Target, a DUF306 domain-containing protein from Rhabdobacter roseus (possibly a single domain of it): MKSTKYLVLALLALLLGCRREQEVSPEALKPLVGRWQLVAYEQNQGGVRTWVEVPAAEALILQVRFDGVLLDGQGLAWCCAPPAIQLNGTLIDIIPRAEVPRNLICDLADCMGCATLDLDLDADTLLLTSCNGGQMRYARVR

Starting nanobody, numbered sequentially along the chain: EVQLVESGGGLVQAGGSLRLSCVASGIKTMSISLAWYRQPPGNERDWVATIDLFNTFYADSVKGRFTVSRDNAKNTLYLQMNSLEPEDTATYYCWDERRKIWGQGTLVTVSS

Predicted starting complex, target first:
Amino acid sequence: MKSTKYLVLALLALLLGCRREQEVSPEALKPLVGRWQLVAYEQNQGGVRTWVEVPAAEALILQVRFDGVLLDGQGLAWCCAPPAIQLNGTLIDIIPRAEVPRNLICDLADCMGCATLDLDLDADTLLLTSCNGGQMRYARVR
Amino acid sequence: EVQLVESGGGLVQAGGSLRLSCVASGIKTMSISLAWYRQPPGNERDWVATIDLFNTFYADSVKGRFTVSRDNAKNTLYLQMNSLEPEDTATYYCWDERRKIWGQGTLVTVSS
């Protein structure tokens, strides 16, 4: 009686702890999921950092899949995507839950090998900072 | 008027190095995606390298020997060419993908 009840409570606690493995875009990822359009990037001009606006006709698309996998506008793997992100300061490992469509152009890429990307999400605005400090601003696509 | 002007070409011995520059004038900023192409004598224009905000991409023939970079403060695209071979002899062009404009080209001749 006593040992069995203790074992059942321990199993329930383990199951509650495992709720973080749920793939429905873990709670932290849900606001990030979707399509994002590049609207600006930071540029250094004469030692002054300025933001350069990207016209909508030339916009690059970032897709964030339900499991956090980063895809380009054609739904193919984002080149040099790191295995983890820092979303609003929280480290999240990107563990694919479905096939990641291969992007053959990435075989030509010379990747920096960033361990993470910094993603600062505020409602429908996403600021992406690479490990070398390059910054890009995205807007959610409706 | 928007212009791209390449420089840094010349005659170099095999095994040598050159650094090409492409300066944009008449614009505030160069595009996100910039590329180098080359046209060997009597041949088609071939892609060499591309740089965007995150990544660099290289043709297999130059990977490990050439490095593309950019300096946004100077509106300048660079190509560092090391371990040059006679097969690298070509006129090198910079390309602005968004604006669909070419530079005038700079000739690189690699002698054995």

Every structure and every gain, loss or lack of change in affinity described here was computed, not measured.

The first design changed the binder's isoleucine 32 to lysine in CDR1 and phenylalanine 57 to leucine in CDR2. Ile32 had rested against target Val54 and Leu60, and Phe57 against target Cys79, Ile105, Leu108 and Ala109. Predicted affinity decreased sharply. No reliable binding pose emerged. A charge in one nonpolar patch and a smaller side chain in the other could each have been responsible.

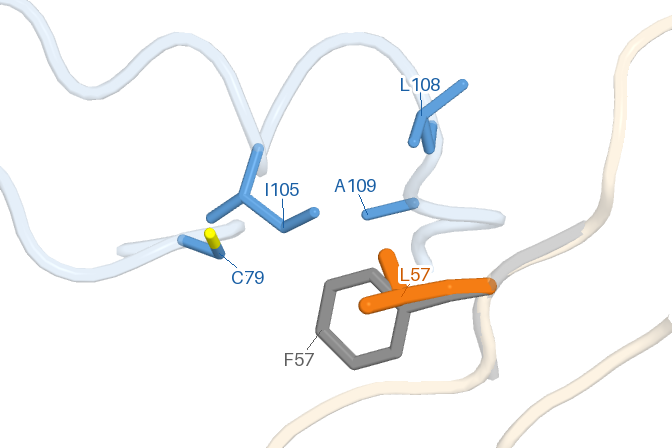
Phenylalanine 57 to leucine, overlaid on the earlier pose, with the old side chain gray, the new one orange and target Cys79, Ile105, Leu108 and Ala109 blue. Throughout, dashed lines are the polar contacts of just the one model drawn; the text counts only contacts that most of the models share.

Serine 31 to aspartate altered a CDR1 residue that had no consistent target contact in the starting nanobody. The result was a large decrease in predicted affinity. The binder could not be placed with confidence, so contacts offered no explanation, though the added negative charge may have been unwelcome.

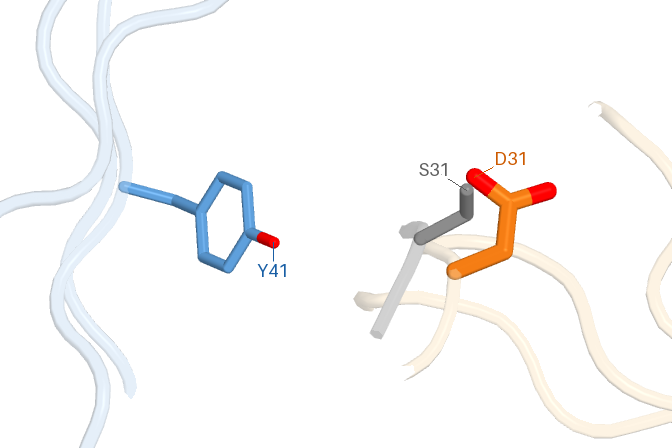
Serine 31 to aspartate, shown with target Tyr41.

In CDR2, asparagine 55 to threonine replaced a side chain that lay against target Cys80. Predicted affinity increased, and this design became the current lead. Thr55 only grazed target Cys80 and Ala109, but its neighbors gained contacts: binder Leu53 with target Leu38 and Leu60, and binder Phe54 with target Tyr41. Framework Ala73 lost target Gln45. The beta-branched threonine may have helped by shaping the loop so that its hydrophobic residues sat better.

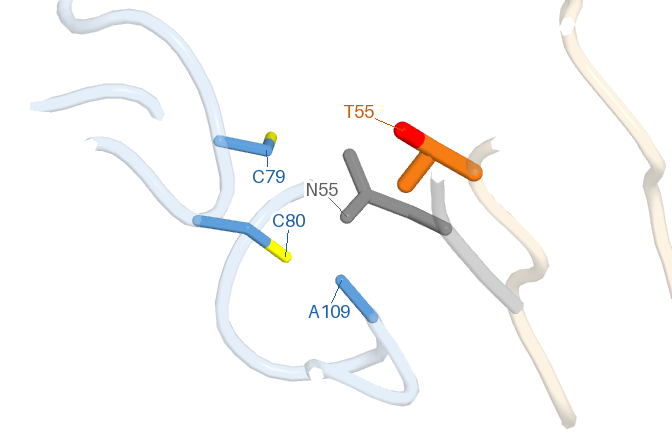
Asparagine 55 to threonine, with target Cys79, Cys80 and Ala109.

The next design combined threonine 55 to asparagine with glutamate 97 to aspartate in CDR3. Thr55 had been in light contact with target Cys80 and Ala109, while Glu97 had no steady partner. Predicted affinity decreased relative to the current lead. Asn55 brushed target Cys79 and Cys80, and Asp97 remained unengaged. Binder Leu53 lost target Leu60 and binder Phe54 lost target Tyr41, which pointed to the reversal at 55, although Asp97 could have contributed.

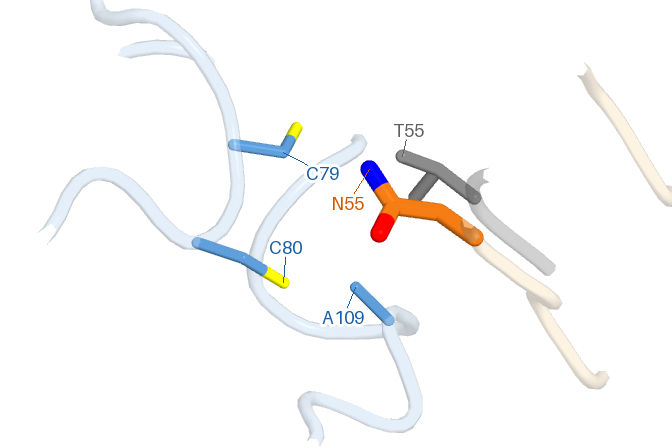
Threonine 55 to asparagine, with target Cys79, Cys80 and Ala109.

Serine 31 to leucine replaced a hydroxyl that, in the current lead, hydrogen-bonded to target Glu58. A steep decrease in predicted affinity followed. Leu31 found no lasting contact, binder Phe54 lost target Tyr41, and framework Arg70 and Asp71 lost target Gln43 and Gln45, respectively. A small, neutral hydrogen-bond donor seemed to suit this spot near a carboxylate, which would also fit the aspartate result.

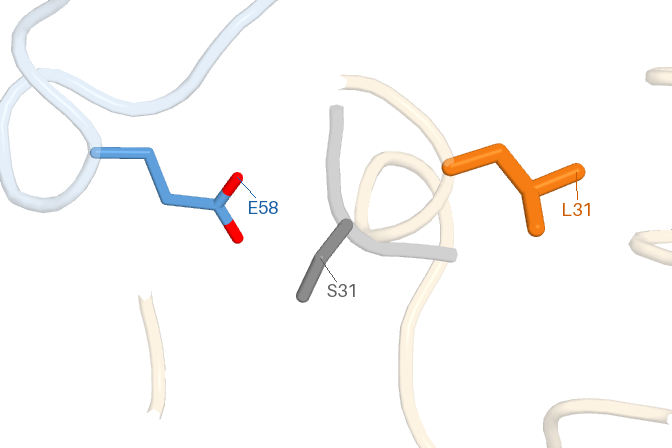
Serine 31 to leucine, beside target Glu58.

Serine 31 to leucine was then paired with arginine 98 to lysine in CDR3. Ser31 had bonded to target Glu58, and Arg98 had leaned on target Ala57 and Glu58. Predicted affinity decreased, though less than with Leu31 alone. Leu31 skimmed target Glu58, and Lys98 kept only that partner. Binder Thr29 and Met30 picked up target Pro55 and Tyr41, perhaps partly making up for lost framework hydrogen bonds to target Gln43.

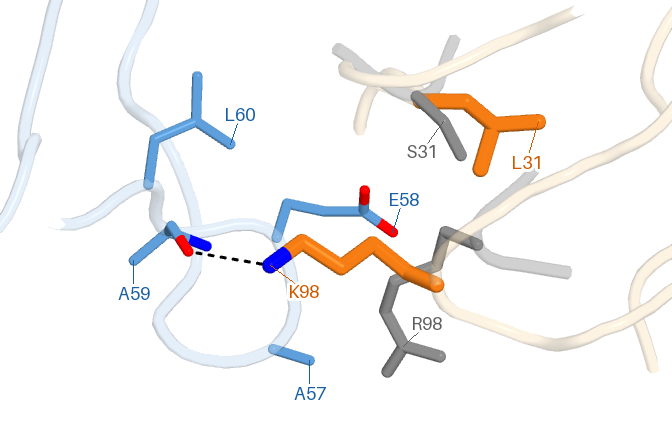
Arginine 98 to lysine and serine 31 to leucine, with target Ala57, Glu58, Ala59 and Leu60.

Another design changed threonine 29 to isoleucine in CDR1 and threonine 55 to asparagine. Both threonines had made only slight contact, Thr29 with target Val52 and Thr55 with target Cys80 and Ala109. Predicted affinity decreased greatly, and no dependable pose was found. This sequence differed from the starting nanobody only by Ile29, suggesting that the larger, nonpolar side chain added to the cost of giving up Thr55.

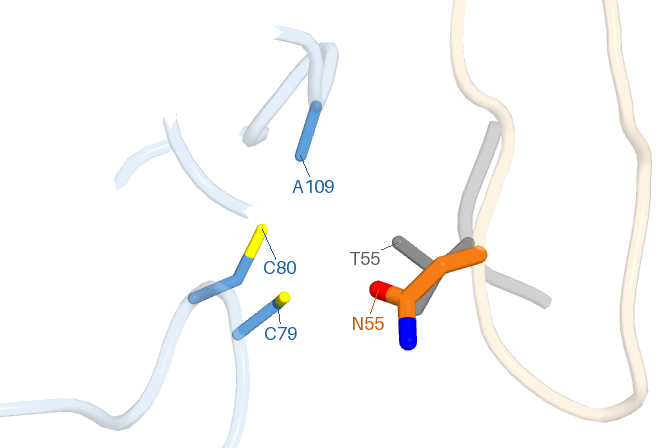
Threonine 55 to asparagine, overlaid on the earlier pose with target Cys79, Cys80 and Ala109.

Lysine 28 to asparagine and serine 31 to leucine came together in CDR1, where Lys28 had no regular target contact and Ser31 bonded to target Glu58. The pair brought a large decrease in predicted affinity. The complex could not be modelled with confidence. Leu31 had been very costly alone and probably accounted for much of this.

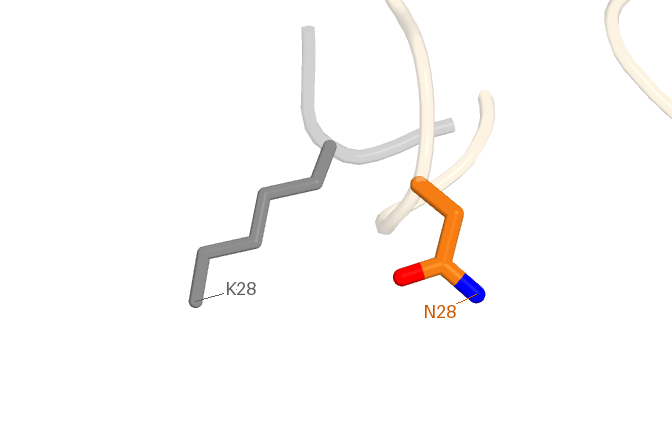
Lysine 28 to asparagine, overlaid on the earlier pose, with no target residue near enough to draw.

Methionine 30 to phenylalanine accompanied serine 31 to leucine in the following design. Met30 had lightly touched target Glu58, the hydrogen-bond partner of Ser31. Again predicted affinity decreased sharply, and the binder's placement was uncertain. With Leu31 present, the effect of the aromatic ring at 30 could not be separated.

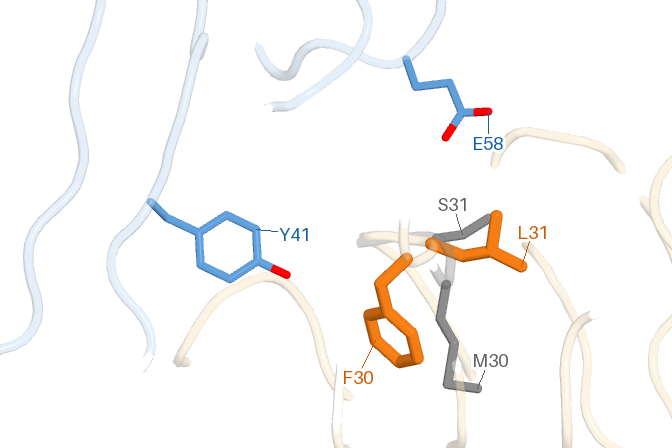
Serine 31 to leucine and methionine 30 to phenylalanine, with target Tyr41 and Glu58.

Lysine 28 to asparagine was also made alone, at a position with no steady hold on the target. Predicted affinity decreased. Asn28 was equally unengaged, but binder Leu53 lost target Leu60. The local contacts did not explain the result, and an indirect effect on loop shape or charge was possible.

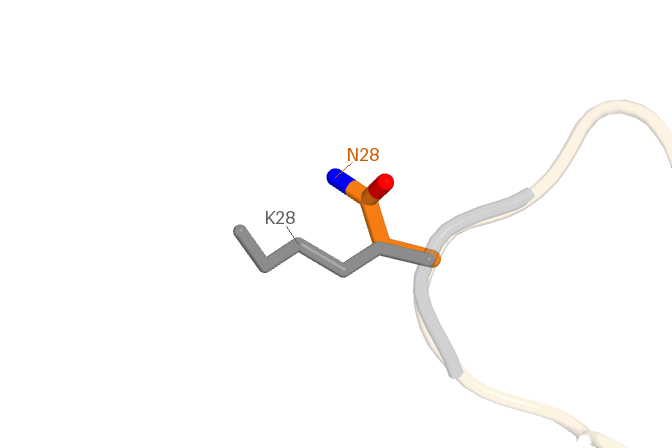
Lysine 28 to asparagine, with no target residue within drawing distance.

Two CDR2 edits followed, aspartate 52 to glutamate and tyrosine 58 to arginine. Asp52 had just reached target Leu60, while Tyr58 lay against target Asp110 and shared a backbone hydrogen bond with target Leu108. Predicted affinity increased, and both edits joined Thr55 in the current lead. The longer Glu52 packed against target Leu60. Arg58 kept the backbone bond and formed a salt bridge with target Asp110, which also gained a hydrogen bond from binder Thr56. Charge pairing and extra reach were both plausible causes, but neither edit was tested alone.

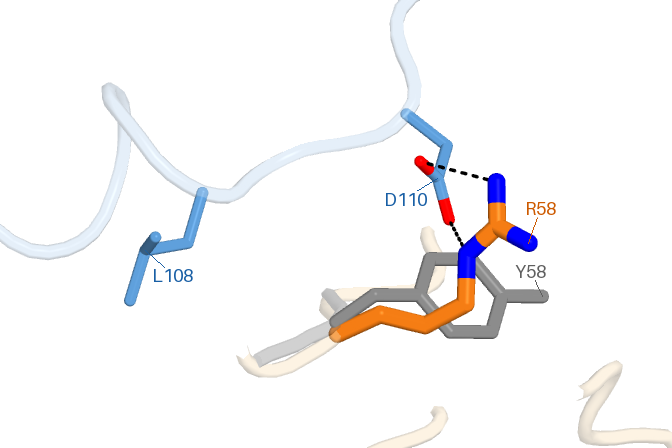
Tyrosine 58 to arginine, with target Leu108 and Asp110.

On that background came isoleucine 32 to threonine and phenylalanine 57 to aspartate. Ile32 had contacted target Tyr41, Val54 and Leu60, and Phe57 had covered target Cys79, Ile105, Leu108 and Ala109. Predicted affinity decreased heavily, with no trustworthy pose. Both edits put polar groups against largely nonpolar surfaces, where they would probably shed water with little in return.

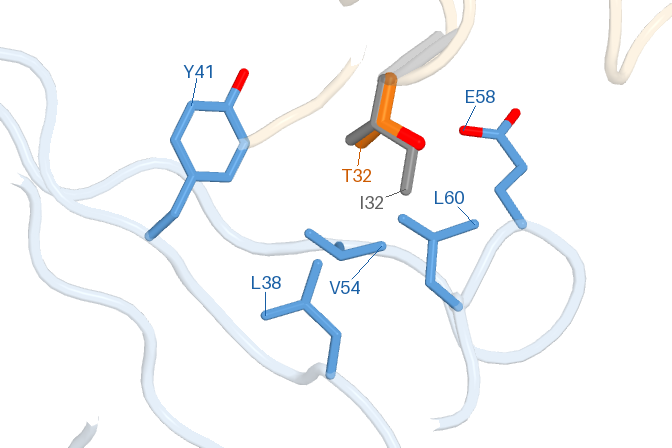
Isoleucine 32 to threonine, overlaid on the earlier pose with target Leu38, Tyr41, Val54, Glu58 and Leu60.

Leucine 53 to tyrosine was combined with threonine 56 to proline. Leu53 had nestled against target Leu38, Tyr41 and Met136, and Thr56 had bonded to target Asp110 through both backbone and side chain. There was a large decrease in predicted affinity. Tyr53 traded target Tyr41 for Leu60, which binder Ile32 lost. Pro56 kept the backbone bond and touched target Asp110 but had no hydroxyl to offer it, and framework bonds to target Gln43 disappeared. Crowding at 53, the missing hydroxyl or both may have been to blame.

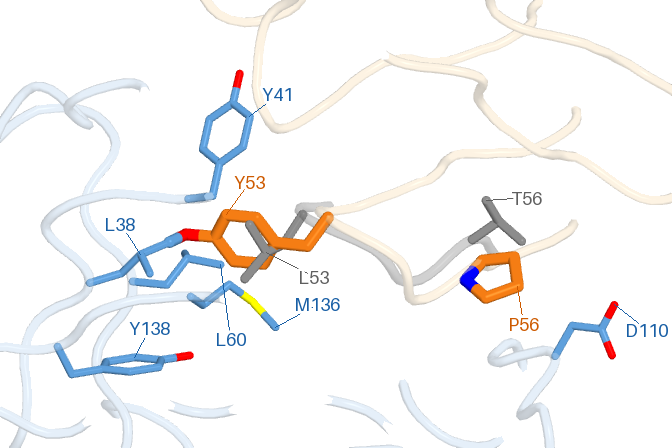
Leucine 53 to tyrosine and threonine 56 to proline, with target Leu38, Tyr41, Leu60, Asp110 and Met136.

Phenylalanine 57 to histidine exchanged only the ring that sat on target Cys79, Ile105, Leu108 and Ala109. Predicted affinity decreased steeply. His57 lost target Cys79 but held the others. Elsewhere, binder Phe54, Arg70 and Asn72 lost contacts with target Glu42, Gln43 and Val52, respectively. This patch appeared to need a full-sized nonpolar ring, consistent with the designs containing Leu57 and Asp57.

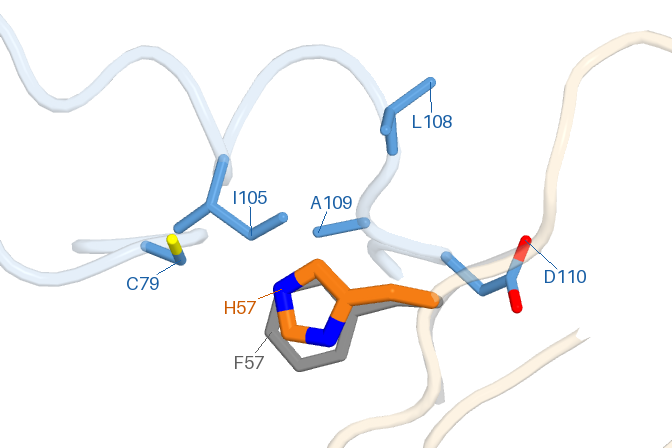
Phenylalanine 57 to histidine, with target Cys79, Ile105, Leu108, Ala109 and Asp110.

Threonine 29 to isoleucine was next made with leucine 53 to methionine. In the current lead, Thr29 rested on target Val52, and Leu53 on target Leu38, Tyr41 and Met136. The decrease in predicted affinity was large. Met53 retained the same partners, whereas Ile29 had no stable contact, and binder Arg98 gained a bond to the backbone of target Ala57. Suspicion again fell on Ile29, although methionine's greater flexibility could also have carried a cost.

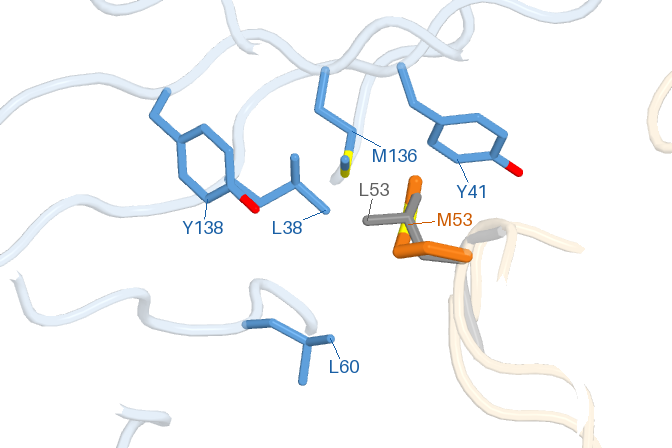
Leucine 53 to methionine, with target Leu38, Tyr41, Leu60, Met136 and Tyr138.

Phenylalanine 54 to tyrosine added a hydroxyl to a CDR2 ring lying across the target's strand residues Tyr41, Glu42, Gly134, Gln135 and Met136. Predicted affinity was essentially unchanged, and the current lead kept Phe54. Tyr54 still touched target Tyr41, Gly134 and Met136, and it hydrogen-bonded to the backbone of target Glu42 and Gln135. Those bonds may have been offset as binder Thr29 and Asn72 lost target Val52 and binder Arg70 lost target Gln43.

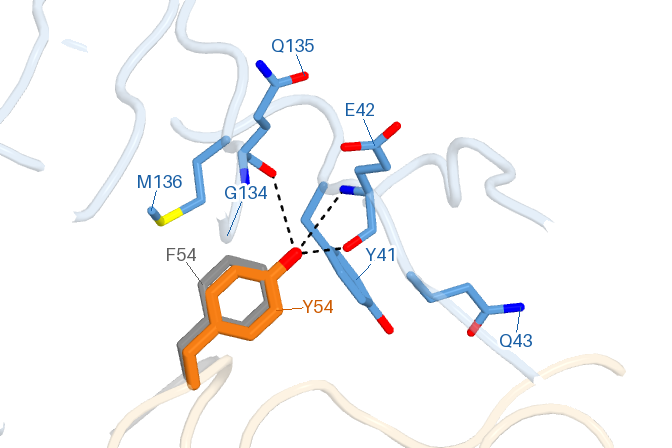
Phenylalanine 54 to tyrosine, with target Tyr41, Glu42, Gln43, Gly134, Gln135 and Met136.

Isoleucine 32 to alanine shortened the side chain that met target Tyr41, Val54 and Leu60. Predicted affinity decreased greatly. Ala32 made no steady contact, and the binder shifted: its Ile27 and Lys28 reached target Glu58 and its Met30 reached target Tyr41, while its Thr29 left target Val52 and its Leu53 left target Leu38 and Tyr41. The bulk of Ile32 probably helped to seat both CDR1 and CDR2.

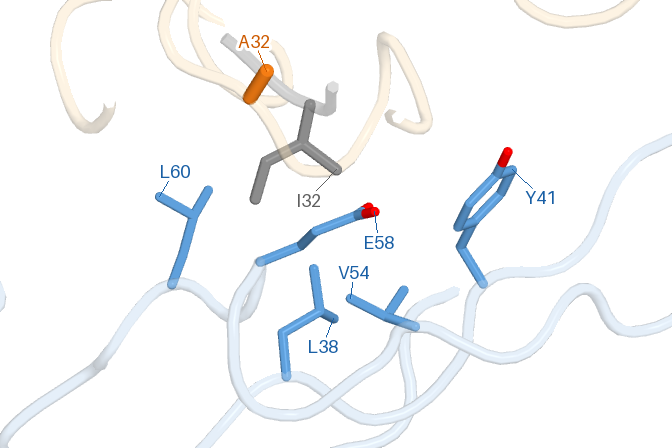
Isoleucine 32 to alanine, with target Leu38, Tyr41, Val54, Glu58 and Leu60.

The best design overall carried aspartate 52 to glutamate, asparagine 55 to threonine and tyrosine 58 to arginine. Its predicted affinity was far above that of the starting nanobody, and its interface was modelled with confidence.

Final sequence: EVQLVESGGGLVQAGGSLRLSCVASGIKTMSISLAWYRQPPGNERDWVATIELFTTFRADSVKGRFTVSRDNAKNTLYLQMNSLEPEDTATYYCWDERRKIWGQGTLVTVSS

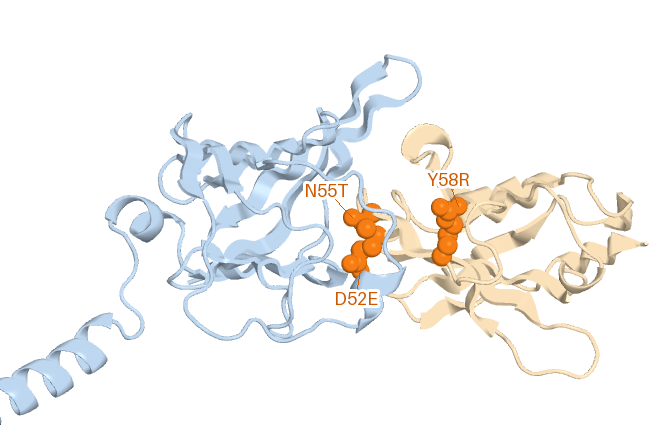
The whole final complex, with the target pale blue, the binder pale orange and the side chains that differ from the start as orange spheres.

The predictions favored a binder that covered two nonpolar areas of this target. One, around target Leu38, Tyr41, Val54, Leu60 and Met136, took a bulky aliphatic residue at binder position 32, leucine at 53 and either phenylalanine or tyrosine at 54. The other, formed by target Cys79, Ile105, Leu108 and Ala109, took binder Phe57, with framework Trp47 alongside. Threonine was preferred to asparagine at binder position 55, apparently for its effect on the loop.

Around these areas, the predictions favored polar partners for the target's acidic residues: binder Thr56 and Arg58 for target Asp110, and binder Arg98 and Arg99 for target Glu58. Binder Glu52, favored together with Arg58, reached target Leu60, and framework residues 70 to 72 lay along the target strand bearing Gln43 and Gln45. The predictions argued against smaller or more polar side chains at binder positions 32 and 57, leucine or aspartate in place of Ser31, and asparagine in place of Lys28. Binder Ile29, Tyr53, Met53 and Pro56 also looked unfavorable, though each was seen only alongside another edit.